A phenylalanine on a helix of GlbO, a group 2 truncated hemoglobin from Actinomycetota, marks the site addressed here by a nanobody. Around it the target presents tyrosines, methionines and a tryptophan, together with arginines that add positive charge to this aromatic surface. All structures and changes in binding described below are computed by a prediction model, and none is measured experimentally.

The target sequence is: MPSDPNSFYDAVGGADTFHRIVSRFYEQVADDEILRPLYPDDDMEGAETRLRMFLEQYWGGPRTYSDQRGHPRLRMRHNPFRIGPLERDAWLRCMHTAVAEIDGSTLDDEHRKALLDYLEMAAQSMMNSPF

The starting nanobody is: EVQLVESGGGLVQAGGSLRLSCAASGFTSIPHETTWYRQAPGKEREWVAAIRFGSRTNYADSVKGRFTISRDNSKNTVYLQMNSLKPEDTAVYYCNVNTLKYFNDPYDYWGQGTQVTVSS

Here is the predicted structure of the unmutated complex.
């Protein structure tokens, strides 16, 4: 399904921007003492791809993620891990660093704020522990 | 856990209108994306409209200008207002919520569907 030409996605540089953000995020995860143990060794590339396609779709880009699943989404991965404020903050740090690398000519102040606000909300929603 | 229930389907003559509702229960976070899909007999499920945080919306070309997706956060409900209905809009309409869960892994919730039938 084609992207919406007036979408947020197109306005911020499309696929290139989301690839950079998600790739840079996962580079940091690989070396982060708090986050690394939460990701399985055998599916890091898969996780990166799924996150990138989800974010692209969420911000108005191609709906490839949803369209490729001609029937219900792949089985939800069971999360055996505790996700508290420490993990939330590490996740946000990695995301903020990745977004900061996109310059203002590509990601202007209004779009940057919208993206960061979303990421903060997403991080909060992923917690399953107050500790 | 999120549970989604669609309602508002029915039989309507071409040119008429219907309003579908997708009510979410058990929802503990802001929906990341709520999407209406439809599936006609013998056809693949197709995307219709989506609404996201900040009220950003997208529509399939076949429904632009006729359908409007909206959200009432106080009722945790997403609506699909369908105007100028055509026989080709006949389908079961499904509500989907797609969100990040468990370390950025996307996760989907689906409703049971509601039938819309548009007679010529």
């Amino acid at each position: 399904m084609p992207s919406d030409p007036n979408s947020f996605y197109d306005a911020v540089g499309g696929a290139d921007t989301f690839h950079r953000i998600v790739s840079r995020f996962y580079e940091q995860v690989a070396d982060d003492e708090i986050l690394r143990p939460l990701y399985p060794d055998d599916d890091m590339e898969g996780a990166e791809t799924r996150l990138r396609m989800f974010l692209e779709q969420y911000w108005g880009g191609p709906r490839t993620y949803s369209d490729q699943r001609g029937h219900p989404r792949l089985r939800m991965r069971h999360n055996p891990f505790r996700i508290g404020p420490l993990e939330r903050d590490a996740w946000l740090r990695c995301m903020h660093t990745a977004v900061a690398e996109i310059d203002g000519s590509t990601l202007d102040d209004e779009h940057r704020k919208a993206l960061l606000d979303y990421l903060e909300m997403a991080a909060q929603s992923m917690m399953n522990s107050p500790f | 856990e999120v549970q989604l229930v669609e309602s508002g389907g029915g039989l309507v003559q071409a040119g008429g209108s219907l309003r579908l509702s997708c009510a979410a229960s058990g929802f503990t976070s802001i929906p990341h994306e709520t999407t209406w899909y439809r599936q006609a007999p013998g056809k693949e499920r197709e995307w219709v409209a989506a609404i996201r945080f900040g009220s950003r919306t997208n529509y399939a070309d076949s429904v632009k200008g006729r359908f409007t997706i909206s959200r009432d956060n106080s009722k945790n409900t997403v609506y699909l207002q369908m105007n100028s209905l055509k026989p080709e809009d006949t389908a079961v309409y499904y509500c989907n919520v797609n969100t990040l869960k468990y370390f950025n892994d996307p996760y989907d919730y689906w409703g049971q569907g509601t039938q819309v039938t548009v007679s010529s």

Residues are numbered sequentially along each chain, without an antibody numbering scheme. In the starting model, the binder's CDR3 loop gathers N98, L100 and P106 around that phenylalanine, target F54. In the same loop, F103 rests against target L38, Y39 and I83, and D105 forms a salt bridge with target R50. CDR1 and CDR2 meet target Y58, while binder E33, T35, Y37 and W47 surround target R63.

Trial 1 makes the CDR1 substitution H32L, and the variant underperforms the starting design in silico by a wide margin. The histidine only grazes target Y58, yet with leucine the binder can no longer be placed reliably. So light a contact does not explain the loss, although the flat, polar ring may help to shape the loop.

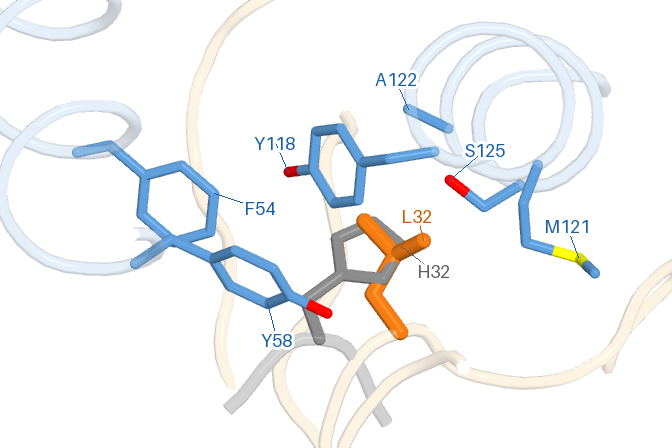
H32L, with the old side chain in gray, the new one in orange, and target residues including F54, Y58 and Y118 in blue. The close-ups each come from a single predicted structure, whose polar contacts are dashed; only those that persist from model to model count as bonds in the text.

In trial 2, P106E in CDR3 makes the modelled interface deteriorate. Glutamate keeps the proline's contacts with target R50, F54 and Y65, reaches target L51, and hydrogen-bonds through its backbone to target R69. However, the binder shifts, and its F103 leaves target Y39. A long, charged side chain may be awkward beside F54, whatever contacts it adds.

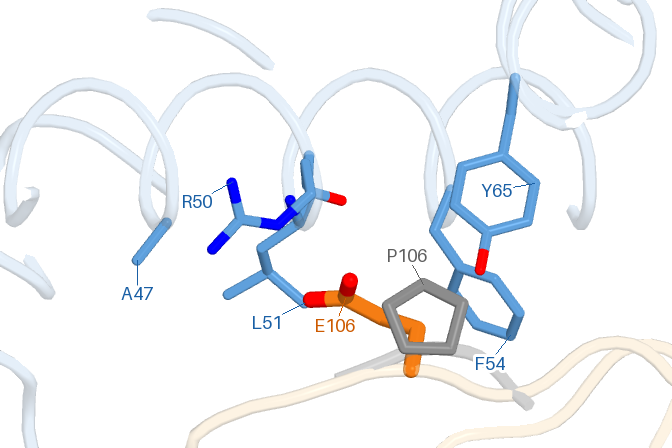
P106E beside target R50, L51, F54 and Y65.

Trial 3 tests F103T, which underperforms severely in silico. The phenylalanine lies against target L38, Y39 and I83, whereas the threonine variant has no dependable predicted pose. A small, partly polar side chain probably cannot cover the hydrophobic surface that the ring occupies.

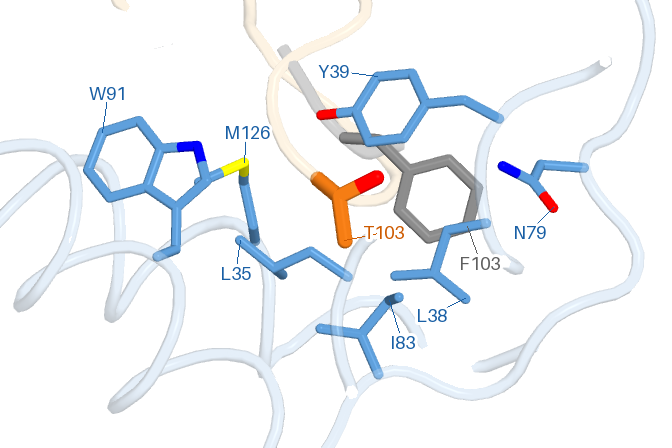
F103T among target L38, Y39, I83, W91 and M126.

With H32M/E33H/Y102T in trial 4, the modelled interface deteriorates sharply. Beforehand, binder E33 forms a salt bridge with target R63 and a hydrogen bond with target Q57, H32 brushes target Y58, and Y102 in CDR3 lies on target M76 and N79. Afterwards the complex is too uncertain for its contacts to be read, and the damage cannot be assigned to any one substitution.

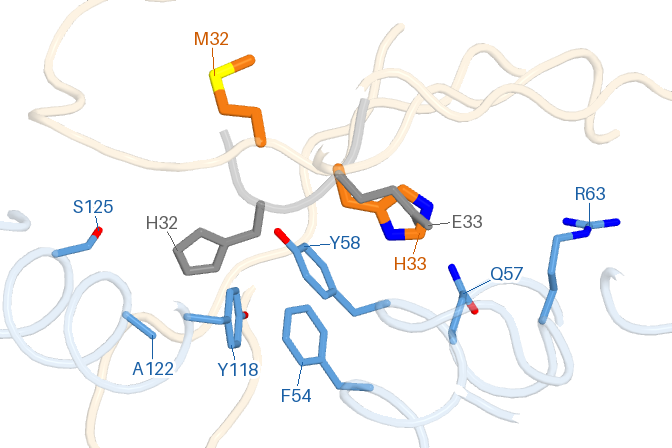
H32M and E33H near target F54, Q57, Y58 and R63.

Trial 5 combines F53Y/T99Y/P106K and also underperforms greatly in silico. Originally, binder F53 in CDR2 contacts target M121, T99 skims target F54, and P106 sits against target R50, F54 and Y65. No trustworthy arrangement emerges for the variant. Lysine could be repelled by R50, and either tyrosine could crowd its surroundings, but the trial does not separate these possibilities.

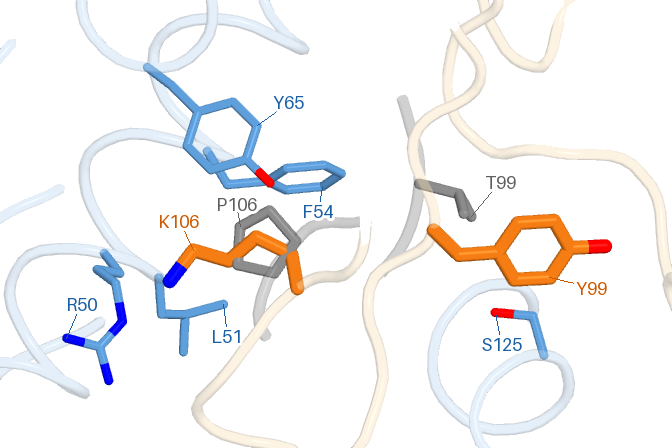
T99Y and P106K with target R50, F54, Y65 and S125.

The modelled interface deteriorates in trial 6, which introduces Y102W. The tyrosine leans on target M76 and N79, while the tryptophan variant cannot be positioned with confidence. Aromatic character alone is evidently insufficient here, perhaps because the larger, rigid ring is hard to accommodate.

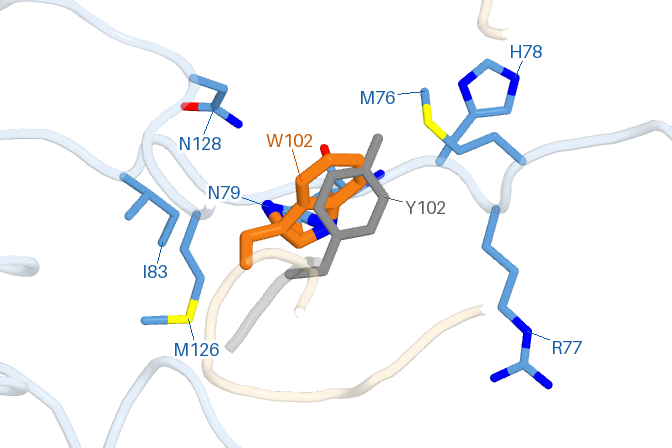
Y102W near target M76, N79, I83 and M126.

Trial 7 places Y102D at the same position and performs about as well as the starting design in silico. Aspartate retains target N79 but gives up M76. Binder L100 and F103 both gain target M126, while binder N104 loses its hydrogen bond to target Y26. These changes may offset one another, and they suggest that position 102 does not require a ring. The substitution is not kept.

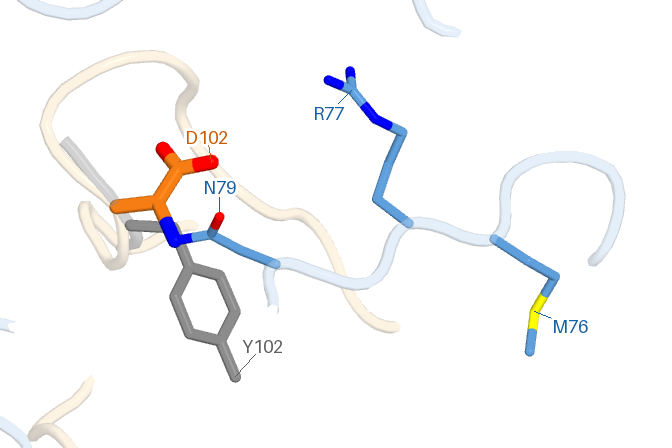
Y102D beside target M76, R77 and N79.

In trial 8, the CDR2 substitution R52K underperforms in silico. Lysine still lies against target Y58 but lacks the arginine's hydrogen bond to that residue's backbone. Binder T35 and Y37 also lose hydrogen bonds to target R63 and S66, respectively, although binder H32 gains others. Since the charge is unchanged, the reach and geometry of the guanidinium group are probably what count. The starting sequence remains the best design so far.

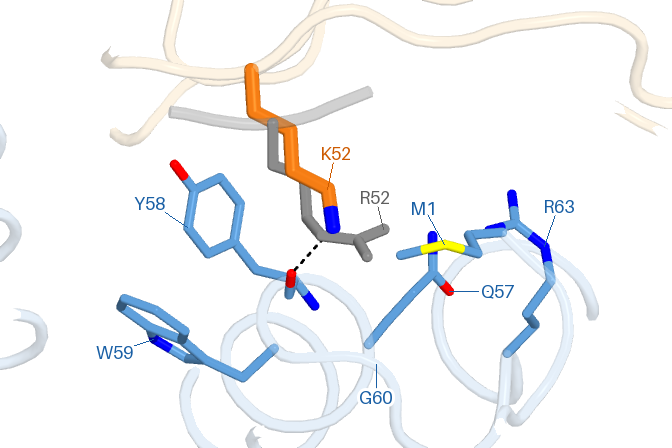
R52K with target Q57, Y58, W59 and R63.

Trial 9 combines E33L/Y102R/D105E, and the modelled interface improves. Leucine 33 stays against target Y58 while giving up the glutamate's polar bonds to target Q57 and R63. Arginine 102 keeps target M76, extends to target I83 and F131, and hydrogen-bonds to the backbone of target F81. Glutamate 105 preserves the salt bridge with target R50 and now also rests against that residue. The binder shifts, bringing its T28, S29 and H32 to target P130, S125 and F54, respectively.

A nonpolar partner may suit the ring of Y58, and longer, flexible side chains may give CDR3 a better reach, but no single substitution can take the credit. All three are carried forward in the best design so far.

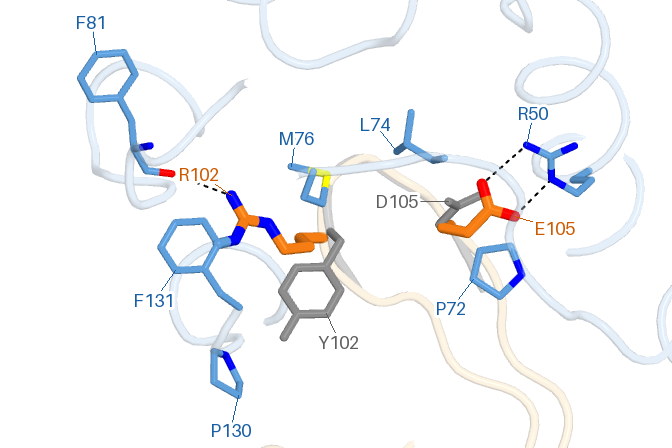
Y102R and D105E with target R50, M76, F81 and F131.

On this new background, N104D in trial 10 leaves the modelled interface about as good as before. The asparagine hydrogen-bonds to target Y26, Y39 and W91, whereas aspartate merely rests on Y39. Meanwhile binder L100 gains target M126, and binder F103 gains target L35 and E87. The extra packing may compensate for a polar network that is less essential than it looks. Asparagine is retained.

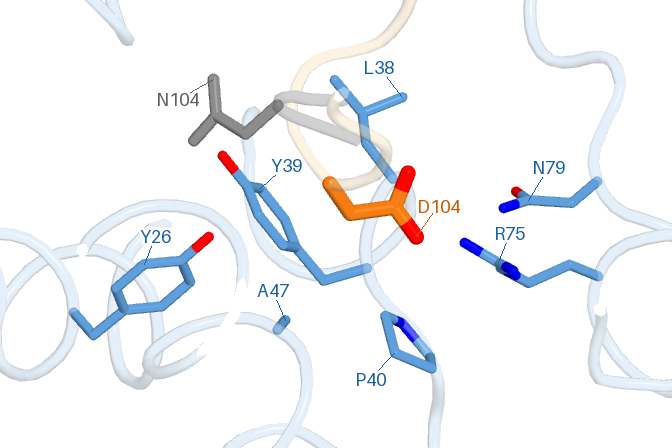
N104D near target Y26, L38, Y39 and P40.

Trial 11 introduces D108E near the end of CDR3 and outperforms the best design so far in silico. The aspartate hydrogen-bonds to target S66, while glutamate only brushes target Y65 and S66, and binder N98 loses its own hydrogen bond to S66. The contacts therefore do not account for the gain. D108E is carried forward.

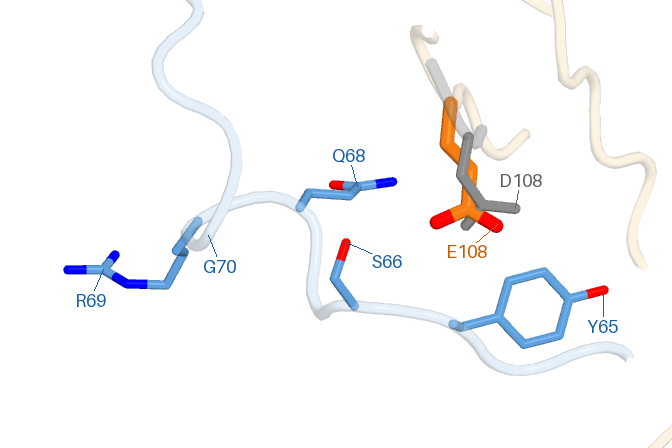
D108E beside target Y65, S66, Q68 and R69.

With P106A in trial 12, the modelled interface improves again. Alanine touches target R50 and F54 just as proline does, but the binder settles differently. Its L100 exchanges target L51 for W91, its F103 exchanges target L38 for A123, and its T28 reaches target S129. Removing the proline ring may let the loop adjust without adding the length and charge of the glutamate and lysine tried earlier. P106A joins the best design so far.

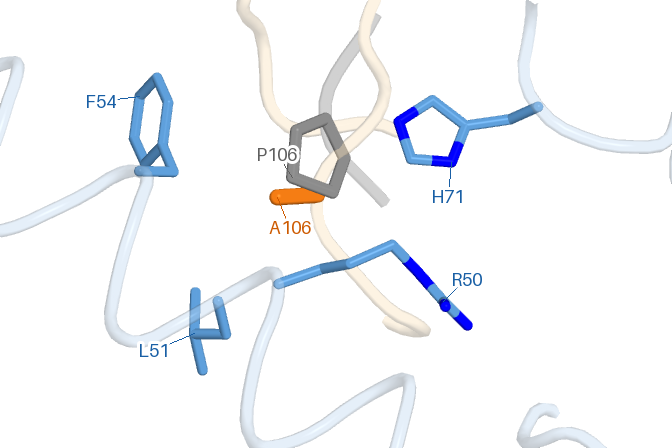
P106A with target R50, L51, F54 and H71.

Trial 13, L100K, underperforms drastically in silico. The leucine sits among target F54, W91 and M126, and the lysine variant yields no credible bound arrangement. The likely cause is the cost of taking a charged amino group out of water and placing it among hydrophobic side chains.

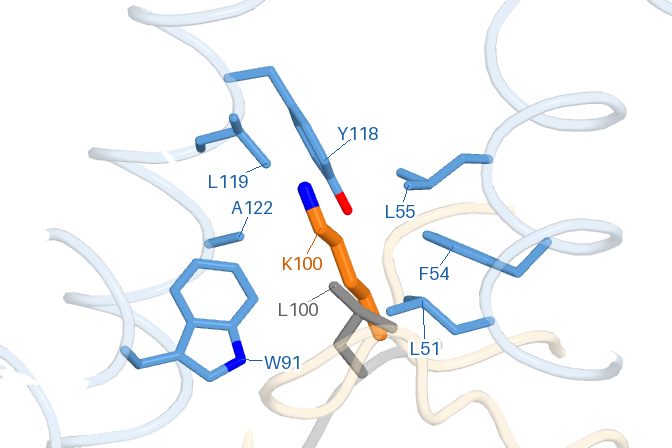
L100K, laid onto the earlier design's pose, among target L51, F54, W91 and Y118.

In trial 14, the CDR1 substitution P31L makes the modelled interface deteriorate steeply. Neither residue has a persistent contact with the target, so direct interactions offer no explanation. The binder does move, separating its T28 from target S129, H32 from target Y118, and F103 from target M127. Proline may hold CDR1 in a shape that presents its neighbours to the target.

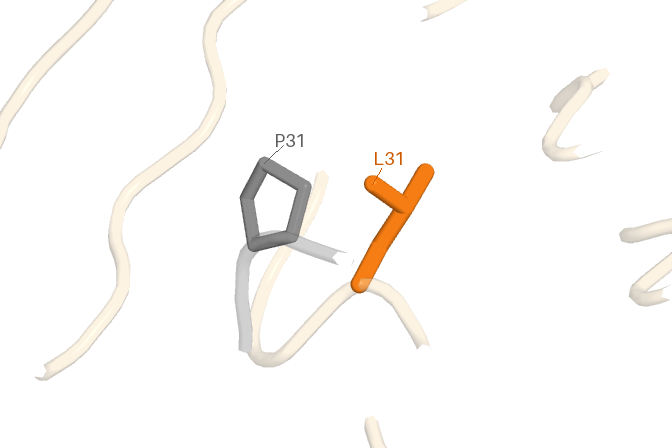
P31L, with no target residue near enough to be drawn.

Trial 15 tests N104H, which underperforms the best design so far in silico. By this stage the asparagine hydrogen-bonds to the backbone of target L38 and lies against L38 and Y39. Histidine keeps that bond but rests on target Y39 and P40, while binder L100 loses target W91 and binder W47 loses target R63. Given that aspartate is tolerated in trial 10, the bulk of the ring may be what disturbs the fit.

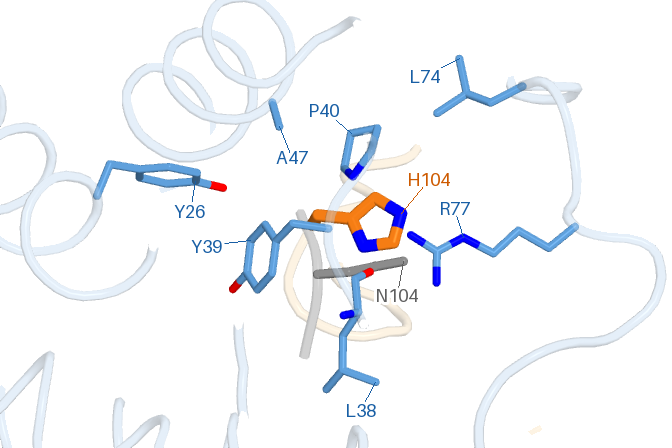
N104H near target Y26, L38, Y39 and P40.

The modelled interface also deteriorates with T99A in trial 16. Threonine and alanine both make only glancing contact with target F54. Elsewhere, binder E105 loses target A47, while binder L100 regains target L51 and binder E108 hydrogen-bonds to target S66. These changes give no clear cause, though the branched threonine may support the conformation of CDR3.

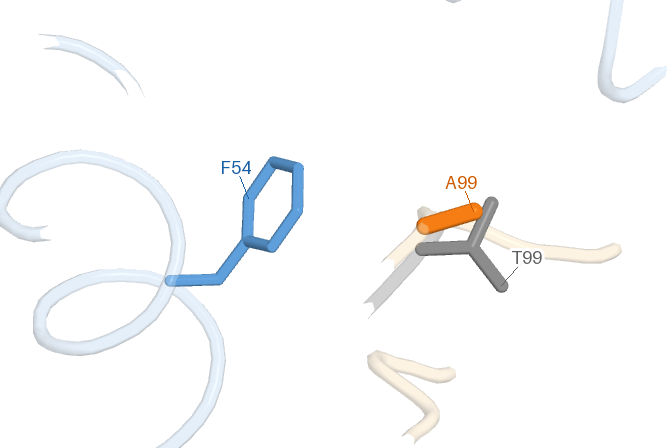
T99A beside target F54.

Trial 17 makes the CDR3 substitution Y107H, and the variant underperforms in silico. Tyrosine lies on target L74, whereas histidine meets target M76 in a shifted pose. Binder R102 recovers its hydrogen bond to the backbone of target F81, but binder L100 and F103 lose target W91 and M127, respectively. The larger tyrosine ring may brace the loop so that these hydrophobic residues stay seated.

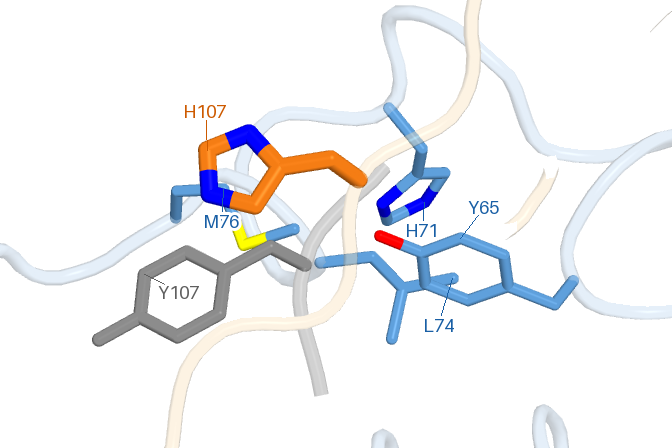
Y107H with target Y65, H71, L74 and M76.

The best design overall is thus the one from trial 12, carrying E33L/Y102R/D105E/P106A/D108E. It far outperforms the starting nanobody in silico, and its interface is predicted with confidence.

Its sequence is: EVQLVESGGGLVQAGGSLRLSCAASGFTSIPHLTTWYRQAPGKEREWVAAIRFGSRTNYADSVKGRFTISRDNSKNTVYLQMNSLKPEDTAVYYCNVNTLKRFNEAYEYWGQGTQVTVSS

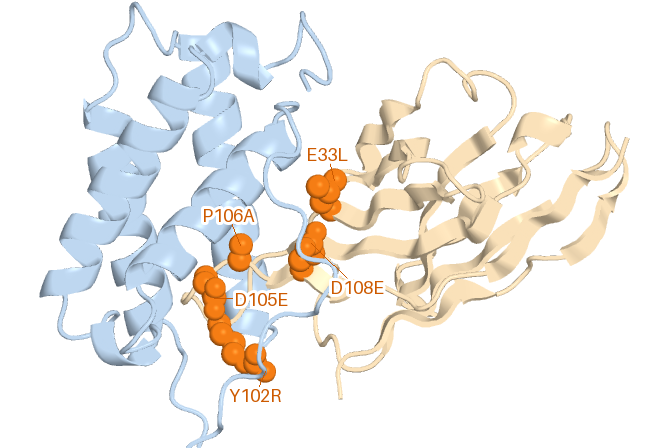
The whole final complex, with the target in pale blue, the binder in pale orange, and side chains that differ from the start as orange spheres.

Against this target, the predictions favor a hydrophobic core supplied by CDR3. Binder L100 lies among target F54, W91 and M126, and binder F103 fills a pocket that includes target I83, W91, A123, M126 and M127. Charge at 100 and a small polar residue at 103 are both strongly disfavored. Around this core, the models prefer a compact alanine at 106 against target R50 and F54, tyrosine at 107 against target L74, and a residue of asparagine's size at 104. They also prefer threonine at 99 and glutamate at 108, although neither makes much contact.

Further out, the favored design has an acidic residue at 105 paired with target R50, and arginine at 52 bonded to the backbone of target Y58. Leucine at 33, beside target Y58, and arginine at 102, beside target F131, are supported only as a set with glutamate at 105. In CDR1, the predictions favor keeping P31 and H32, the latter ending up against target F54, Y118 and A122. They argue against leucine at either of these positions, against tryptophan at 102 or histidine at 104, and against a long, charged side chain at 106, even when it adds contacts.